# A helical minibinder against a Nudix hydrolase domain

One histidine stood out at this site, held on a loop with a glutamate and a lysine close by. The target, a Nudix hydrolase domain-containing protein, also offered a second loop with two aspartates, and the binder was a 63-residue minibinder with two helices.

Target sequence: MGERFHAPLAVHVFLREEERVMLLRRYNTGYEDGNYSVIAGHLDGGESVVAAAVREAEEEAGIRIRPEDVRVVGIMHRREDDERIDFFVEVRQWEGLPVNQEPHKCDELAWYAVDKLPVNVIPYVRRALDNARNGIYFDTYGTFGFVNGRA

Starting binder: MPRLTPEERAAARRQLRRYARKFRRHLRRFLRNGPHMSPRERRDLVREMIDLLRMIVELARQL

In silico complex, binder last:
């Protein structure tokens, strides 16, 4: 079998309440610790983006989201240390109260005003939040090979 | 250490099951996709698996 390029798919969940978004602060993970992100995770094989969003919200915050309440608001082709496709979804309805279910990797799960985000939100996450607010659906982020390598 | 109430025990069992499901998914992803992951992605996944096992053991000790 020939080798194909592989990249993970990830989903990021923007839980919204009024003009607030739920952020989490990474803790003891080895990546961006002390900085804010959102509920997020990799897609499993055979799993839709919507299904992954529902699963990650339950795992990380203990809430139940109905699939019909998930709206994809952004897609980011991102390359930093690795290359991936990030999906961003917005959710405004769920059952249960969000509570940090993964204290071993998250030390804060809390609401922040979207116009007053902490300065230490992870840059690609901040850009995705800004994109969603400005109606920018697709974005390319990070470092890619030279298309203008000045040959 | 104080004994868990029935409610606390039930909650601990639910959380243990949740972590176990997540561990199994990560293990499957590692076995299926490991050769194609970046070094950073592999390290992050293994670290998460280790941390999940720690959380599972801590909960099991409470039960």
């Amino acid at each position: 079998m020939g080798e194909r390029f592989h990249a993970p798919l990830a989903v990021h969940v923007f839980l919204r309440e009024e003009e607030r978004v739920m952020l989490l602060r990474r803790y003891n993970t080895g990546y961006e610790d002390g900085n804010y992100s959102v509920i997020a995770g990799h897609l499993d094989g055979g799993e839709s983006v919507v299904a992954a969003a529902v699963r990650e919200a339950e795992e990380e915050a203990g809430i139940r989201i109905r699939p019909e309440d998930v709206r994809v608001v952004g897609i980011m082709h991102r390359r930093e240390d690795d290359e991936r496709i990030d999906f961003f979804v917005e959710v405004r309805q769920w059952e249960g109260l969000p509570v940090n279910q993964e204290p071993h990797k998250c030390d804060e799960l809390a609401w922040y005003a979207v116009d007053k985000l902490p300065v230490n939100v992870i840059p690609y996450v901040r850009r995705a939040l800004d994109n969603a607010r400005n109606g920018i659906y697709f974005d390319t982020y990070g470092t890619f090979g030279f298309v203008n390598g000045r040959a | 250490m104080p004994r868990l109430t029935p409610e606390e025990r039930a909650a601990a069992r639910r959380q243990l099951r949740r972590y176990a499901r997540k561990f199994r998914r990560h293990l499957r992803r590692f076995l299926r996709n490991g050769p194609h992951m970046s070094p950073r992605e592999r390290r992050d996944l293994v670290r998460e698996m280790i941390d999940l096992l720690r959380m599972i053991v801590e909960l099991a000790r409470q039960l």

That histidine was the target's H104, contacted by the binder's Y19 and M55. The binder's first helix presented mainly basic side chains, while its second reached the target's T29, Y31, D81 and K105.

All structures and outcomes here were computed by a structure prediction model, and real binding may differ. In each round, a script made mutations in the template, the best binder so far.

## Round 1: Y19I+R29D+S38T+E48G

Y19I+R29D+S38T+E48G was far inferior to the starting design by the score, and the model could not place it reliably. Y19 had hydrogen-bonded to the target's Q101 backbone and lain against H104, R29 had engaged the target's H42, and E48 had paired with its K105. S38 had only grazed the target's D82. Losing a hydroxyl, reversing a charge or putting glycine in a helix could each have contributed.

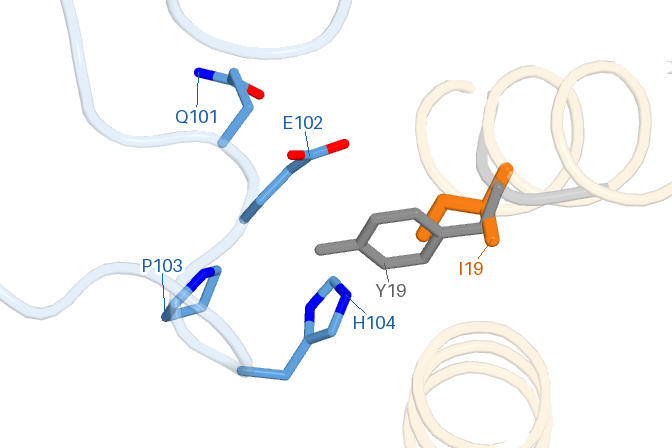
Y19I, overlaid on the earlier pose, beside target Q101, E102, P103 and H104, with the old side chain gray, the new one orange and target residues blue. Here and below, any dashes link polar atoms that lie close in one sampled model; some don't hold up in repeat predictions, and the text doesn't count them.

## Round 2: R40F

R40F proved superior by the score and became the template. Early in the second helix, R40 had rested against the target's Y31 and D81, forming a salt bridge with the latter. Phenylalanine gave up the bridge but kept both neighbors, suggesting that a flat ring beside Y31 was worth more than the charge pair.

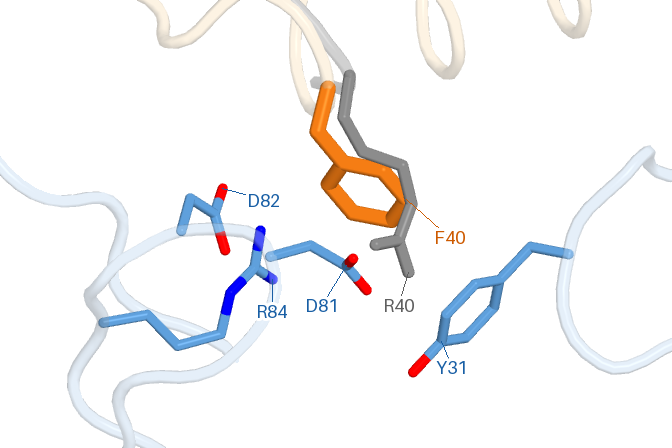
R40F with target Y31, D81, D82 and R84.

## Round 3: H36Y

H36Y left the score essentially level and was not kept. At the end of the first helix, either ring lay against the target's H6, so the larger one found no new partner.

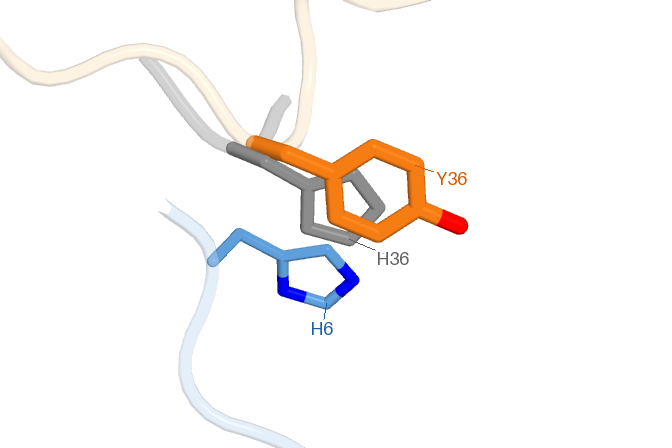
H36Y beside target H6.

## Round 4: E7A

E7A also scored about the same, and the template stood. Neither glutamate nor alanine at this early position in the first helix made lasting contact with the target.

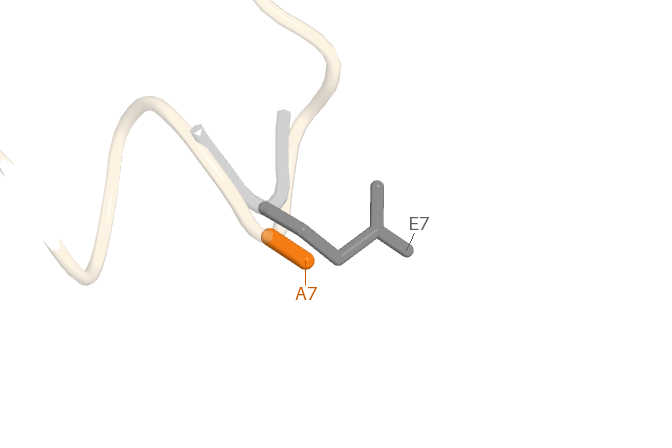
E7A, with no target residue near enough to draw.

## Round 5: R47M

By the score, R47M was inferior and was dropped. From the second helix, R47 had leaned on the target's T29 and hydrogen-bonded to its backbone. Methionine made no persistent contact, probably because it lacks arginine's reach and polar tip.

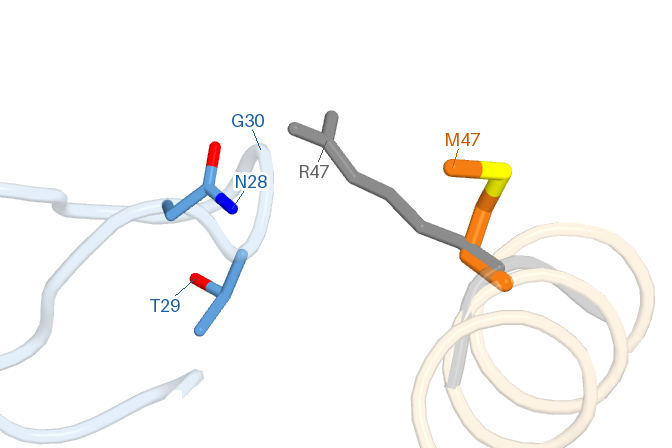
R47M near target N28, T29 and G30.

## Round 6: R18A+R25H

R18A+R25H came out far inferior, with no dependable pose. R18 had hydrogen-bonded to the target's Q101, and R25 had formed salt bridges with the target's D44 and E59. Shortening both first-helix arginines and removing their charge plausibly weakened the predicted hold on this acidic surface, though their shares could not be separated.

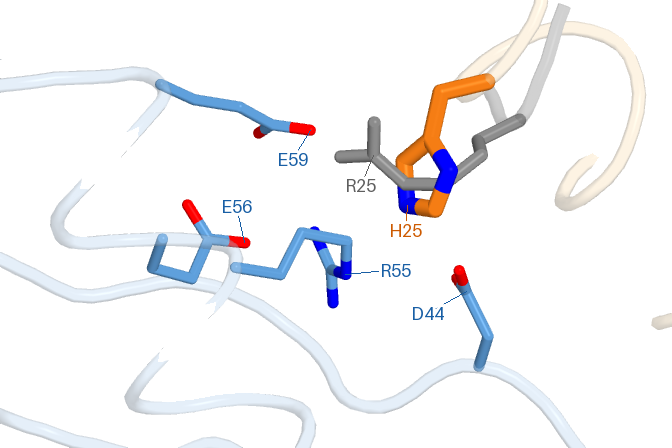
R25H among target D44, R55, E56 and E59.

## Round 7: H36Y+E41Y

The pair H36Y+E41Y was superior by the score, and both were carried forward. Y36 still met the target's H6. In the second helix, E41 had touched the target's P8 while sitting near the like-charged D82. Tyrosine removed that repulsion, kept P8 and added the target's H42. Meanwhile, the binder's R29 gained a hydrogen bond to the H42 backbone and replaced R25 in the salt bridge with the target's D44, though it drew near the target's positive R55. Since H36Y alone had been neutral, E41Y was the likely source of the gain.

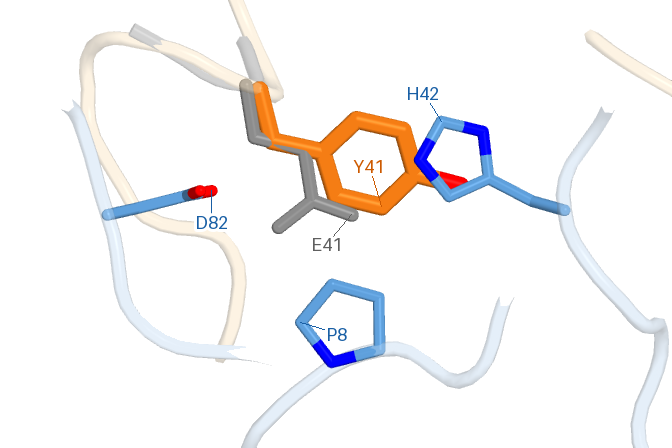
E41Y with target P8, H42 and D82.

## Round 8: Y41H+E48W

Y41H+E48W scored far inferior to the new template and could not be docked with confidence. Histidine offered a smaller, more polar ring where Y41 had covered the target's P8 and H42. Bulky tryptophan could not replace the salt bridge from E48 to the target's K105. Either loss might have been responsible.

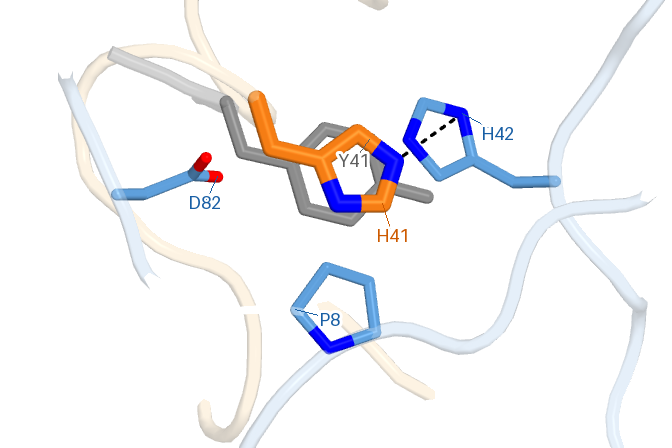
Y41H near target P8, H42 and D82.

## Round 9: Q15R+V57I

With Q15R+V57I the score hardly moved, and neither was retained. Q15 had hydrogen-bonded to the target's Q101 backbone, whereas arginine found no regular partner. Position 57 stayed out of the interface. The binder's R18 also lost its salt bridge to the target's E58, so both polar contacts appeared dispensable.

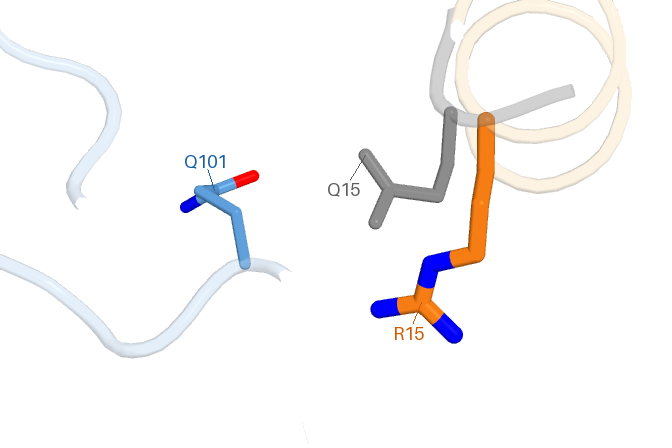
Q15R beside target Q101.

## Round 10: R47S+E48Y

R47S+E48Y was far inferior by the score, and its placement was uncertain. Serine was presumably too short to reach the target's N28 and T29 backbone as R47 had, and tyrosine lacked the charge that had paired E48 with the target's K105. The effects of these adjacent mutations could not be told apart.

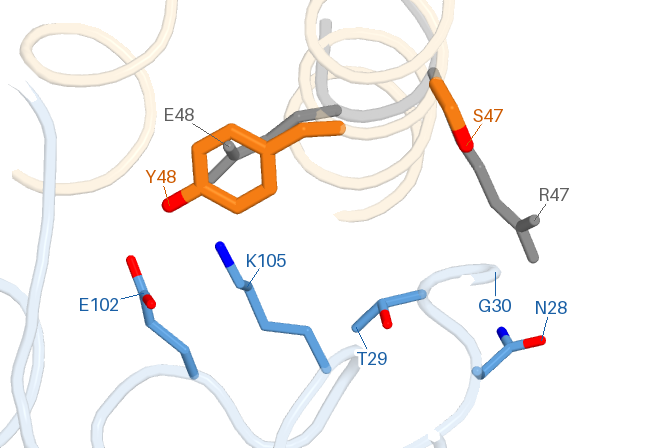
R47S+E48Y, overlaid on the earlier pose, with target N28, T29, G30, E102 and K105.

## Round 11: Q15L+Y36K+F40H+D51E

The score rated Q15L+Y36K+F40H+D51E far inferior, and no reliable complex emerged. Leucine could not repeat the hydrogen bond from Q15 to the target's Q101. Lysine removed the ring beside the target's H6, and histidine put a more polar one beside its Y31 and D81. D51 had only brushed the target's N28 and H104. The loss of the two larger rings was a plausible but unproven cause.

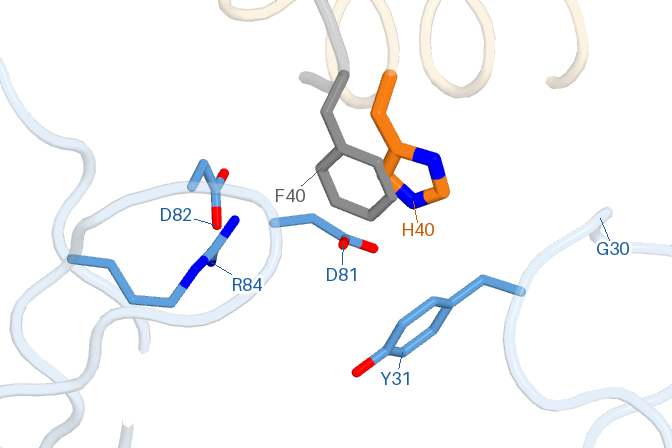
F40H with target G30, Y31, D81, D82 and R84.

## Round 12: R18K+Y19M+K22R+R47E

R18K+Y19M+K22R+R47E likewise proved far inferior and lacked a trustworthy pose. R18 had engaged the target's E58 and Q101, and K22 its E59 and E102. Those two swaps preserved charge but altered reach and shape. Methionine removed the Y19 ring and hydroxyl from the target's H104 loop, and glutamate could not donate R47's hydrogen bonds to the target backbone. No single mutation could be blamed.

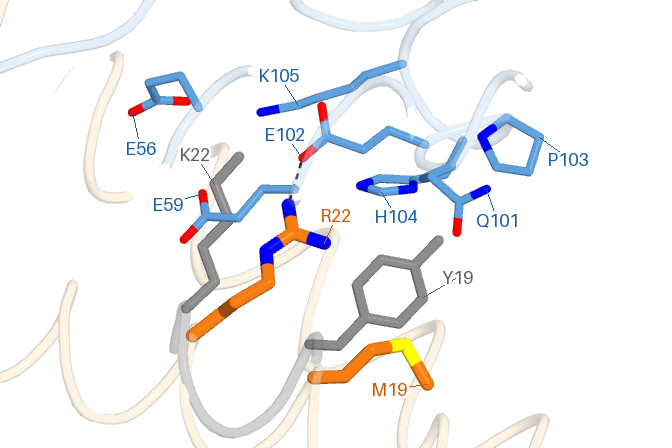
K22R and Y19M near target E56, E59 and Q101 through K105.

## Round 13: F40V+M55D

F40V+M55D was far inferior by the score, although it still had a modelled pose. Valine kept the target's D81 but lost Y31. Late in the second helix, aspartate stayed against the target's H104, as methionine had, and added a hydrogen bond. Elsewhere, the binder's R25 regained its bridge to the target's D44, while R18 lost the target's E58 and R29 no longer rested on H42. Losing the ring beside Y31 would fit round 2, but M55D may also have mattered.

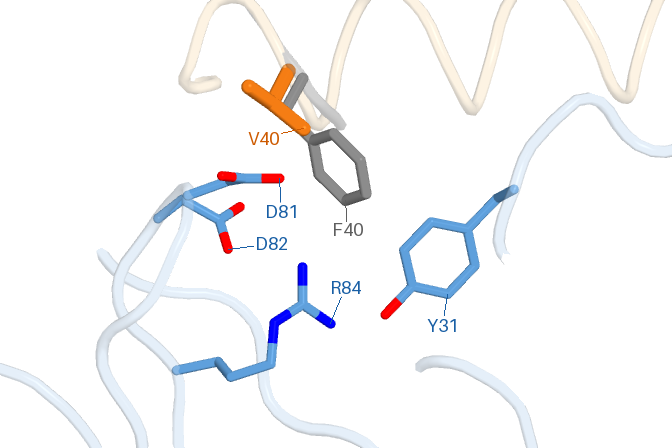
F40V with target Y31, D81, D82 and R84.

## Round 14: K22H+R25T+Y36S+Y41H

K22H+R25T+Y36S+Y41H gave a far inferior score and no convincing placement. K22 had formed salt bridges with the target's E59 and E102, and R25 with E59. Their largely uncharged replacements could hardly do the same. The two tyrosines against the target's H6, P8 and H42 shrank too, so the damage may have been spread widely.

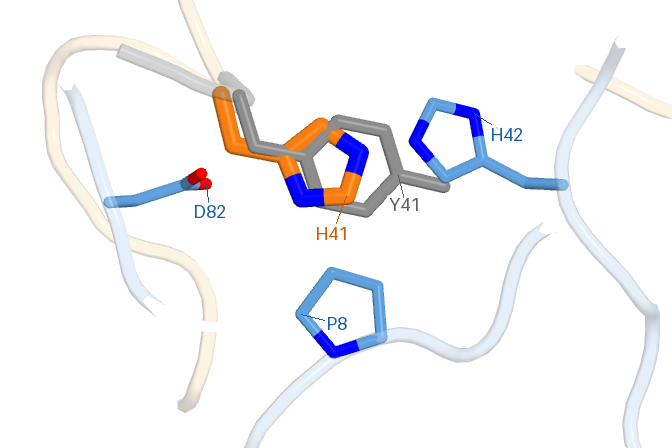
Y41H, overlaid on the earlier pose, near target P8, H42 and D82.

## Round 15: S38L

S38L alone was far inferior by the score, leaving the pose unresolved. In this template, S38, in the loop between the helices, sat against the target's D82 and hydrogen-bonded to it. Leucine has no hydroxyl and may have crowded the aspartate or disturbed the binder's turn.

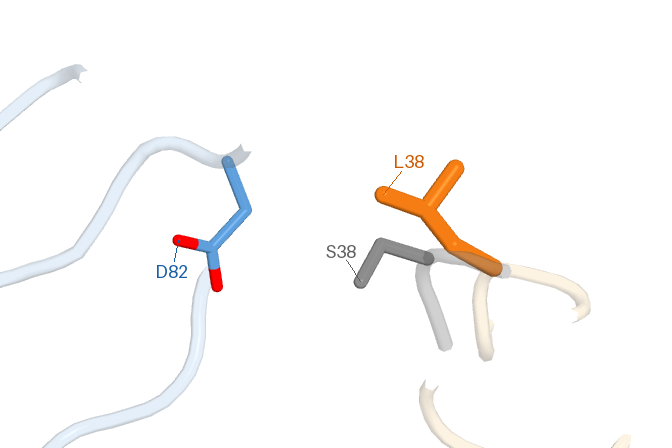
S38L beside target D82.

## Round 16: Q15R+D44E+D51S+M55E

Q15R+D44E+D51S+M55E was superior by the score and became the template. R15 exchanged the hydrogen bond to the target's Q101 for contact with P103. The binder's D44 had only skimmed the target's T29, whereas the longer E44 lay against Y31. S51 stayed marginal, and E55 kept the contact with the target's H104.

The binder's Y19 gained a hydrogen bond to H104, and F40 reached the target's D82. However, R18 lost its bridge to the target's E58, and R47 lost its backbone hydrogen bonds, which were evidently not essential here. Closer packing around the target's Y31 and H104 loops may explain the gain, but no mutation was isolated.

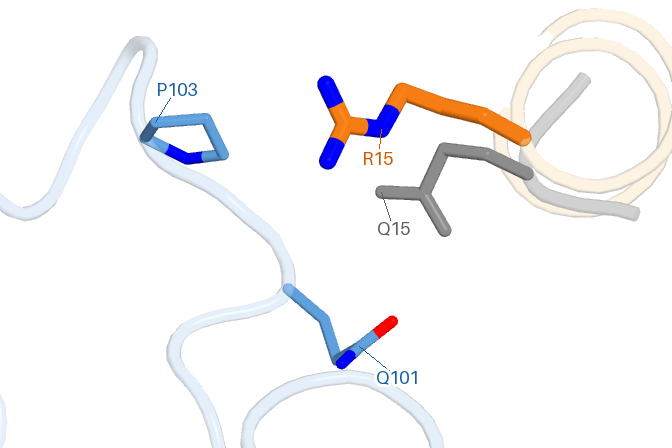
Q15R with target Q101 and P103.

## Round 17: R25W

By the score, R25W was far inferior and was discarded. R25 had lain across the target's D44 and R55 and formed a salt bridge with E59. Tryptophan retained only the D44 contact. Relieving the repulsion from R55 apparently did not make up for losing the bridge and the fit of a long, flexible side chain.

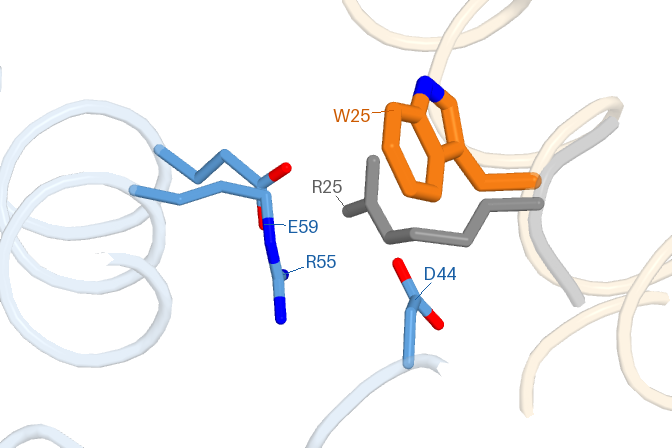
R25W with target D44, R55 and E59.

## The final design

The best design came from round 16 and carried Q15R+H36Y+R40F+E41Y+D44E+D51S+M55E. It was far superior to the start by the score, with a confidently predicted interface.

Final binder: MPRLTPEERAAARRRLRRYARKFRRHLRRFLRNGPYMSPFYRRELVREMISLLREIVELARQL

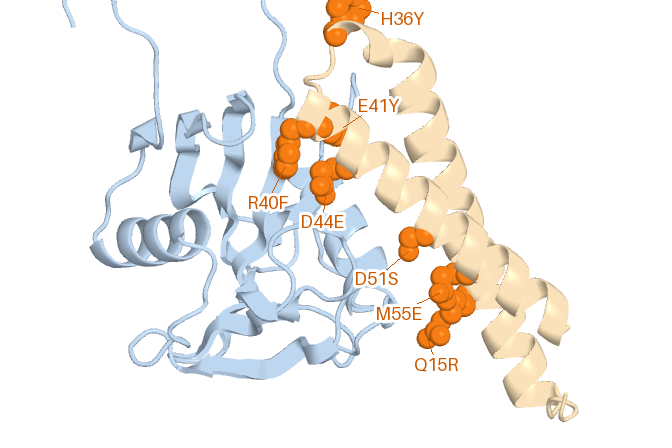
The final complex, with the target pale blue, the binder pale orange and side chains differing from the start as orange spheres.

## What this target wants

The predictions favored large aromatic rings early in the binder's second helix: phenylalanine at 40 against the target's Y31, and tyrosine at 41 against its P8 and H42. Between the helices, they favored a small hydrogen-bonding serine at 38, beside the target's D82. Arginine was preferred at 25, facing the target's E59, and at 47, beside its T29 and G30. Position 36 accepted either histidine or tyrosine.

Other contacts looked worth preserving, although they were changed only in combination. The binder's R18, Y19 and K22 held the target's Q101–H104 loop, R29 met the target's H42 and D44, and E48 paired with its K105.

The predictions argued against bulky hydrophobic residues at 25 or 38, methionine at 47 and, less directly, smaller side chains at 40 or 41. Every variant that stripped the basic side chains from the first helix's binding face also scored far lower.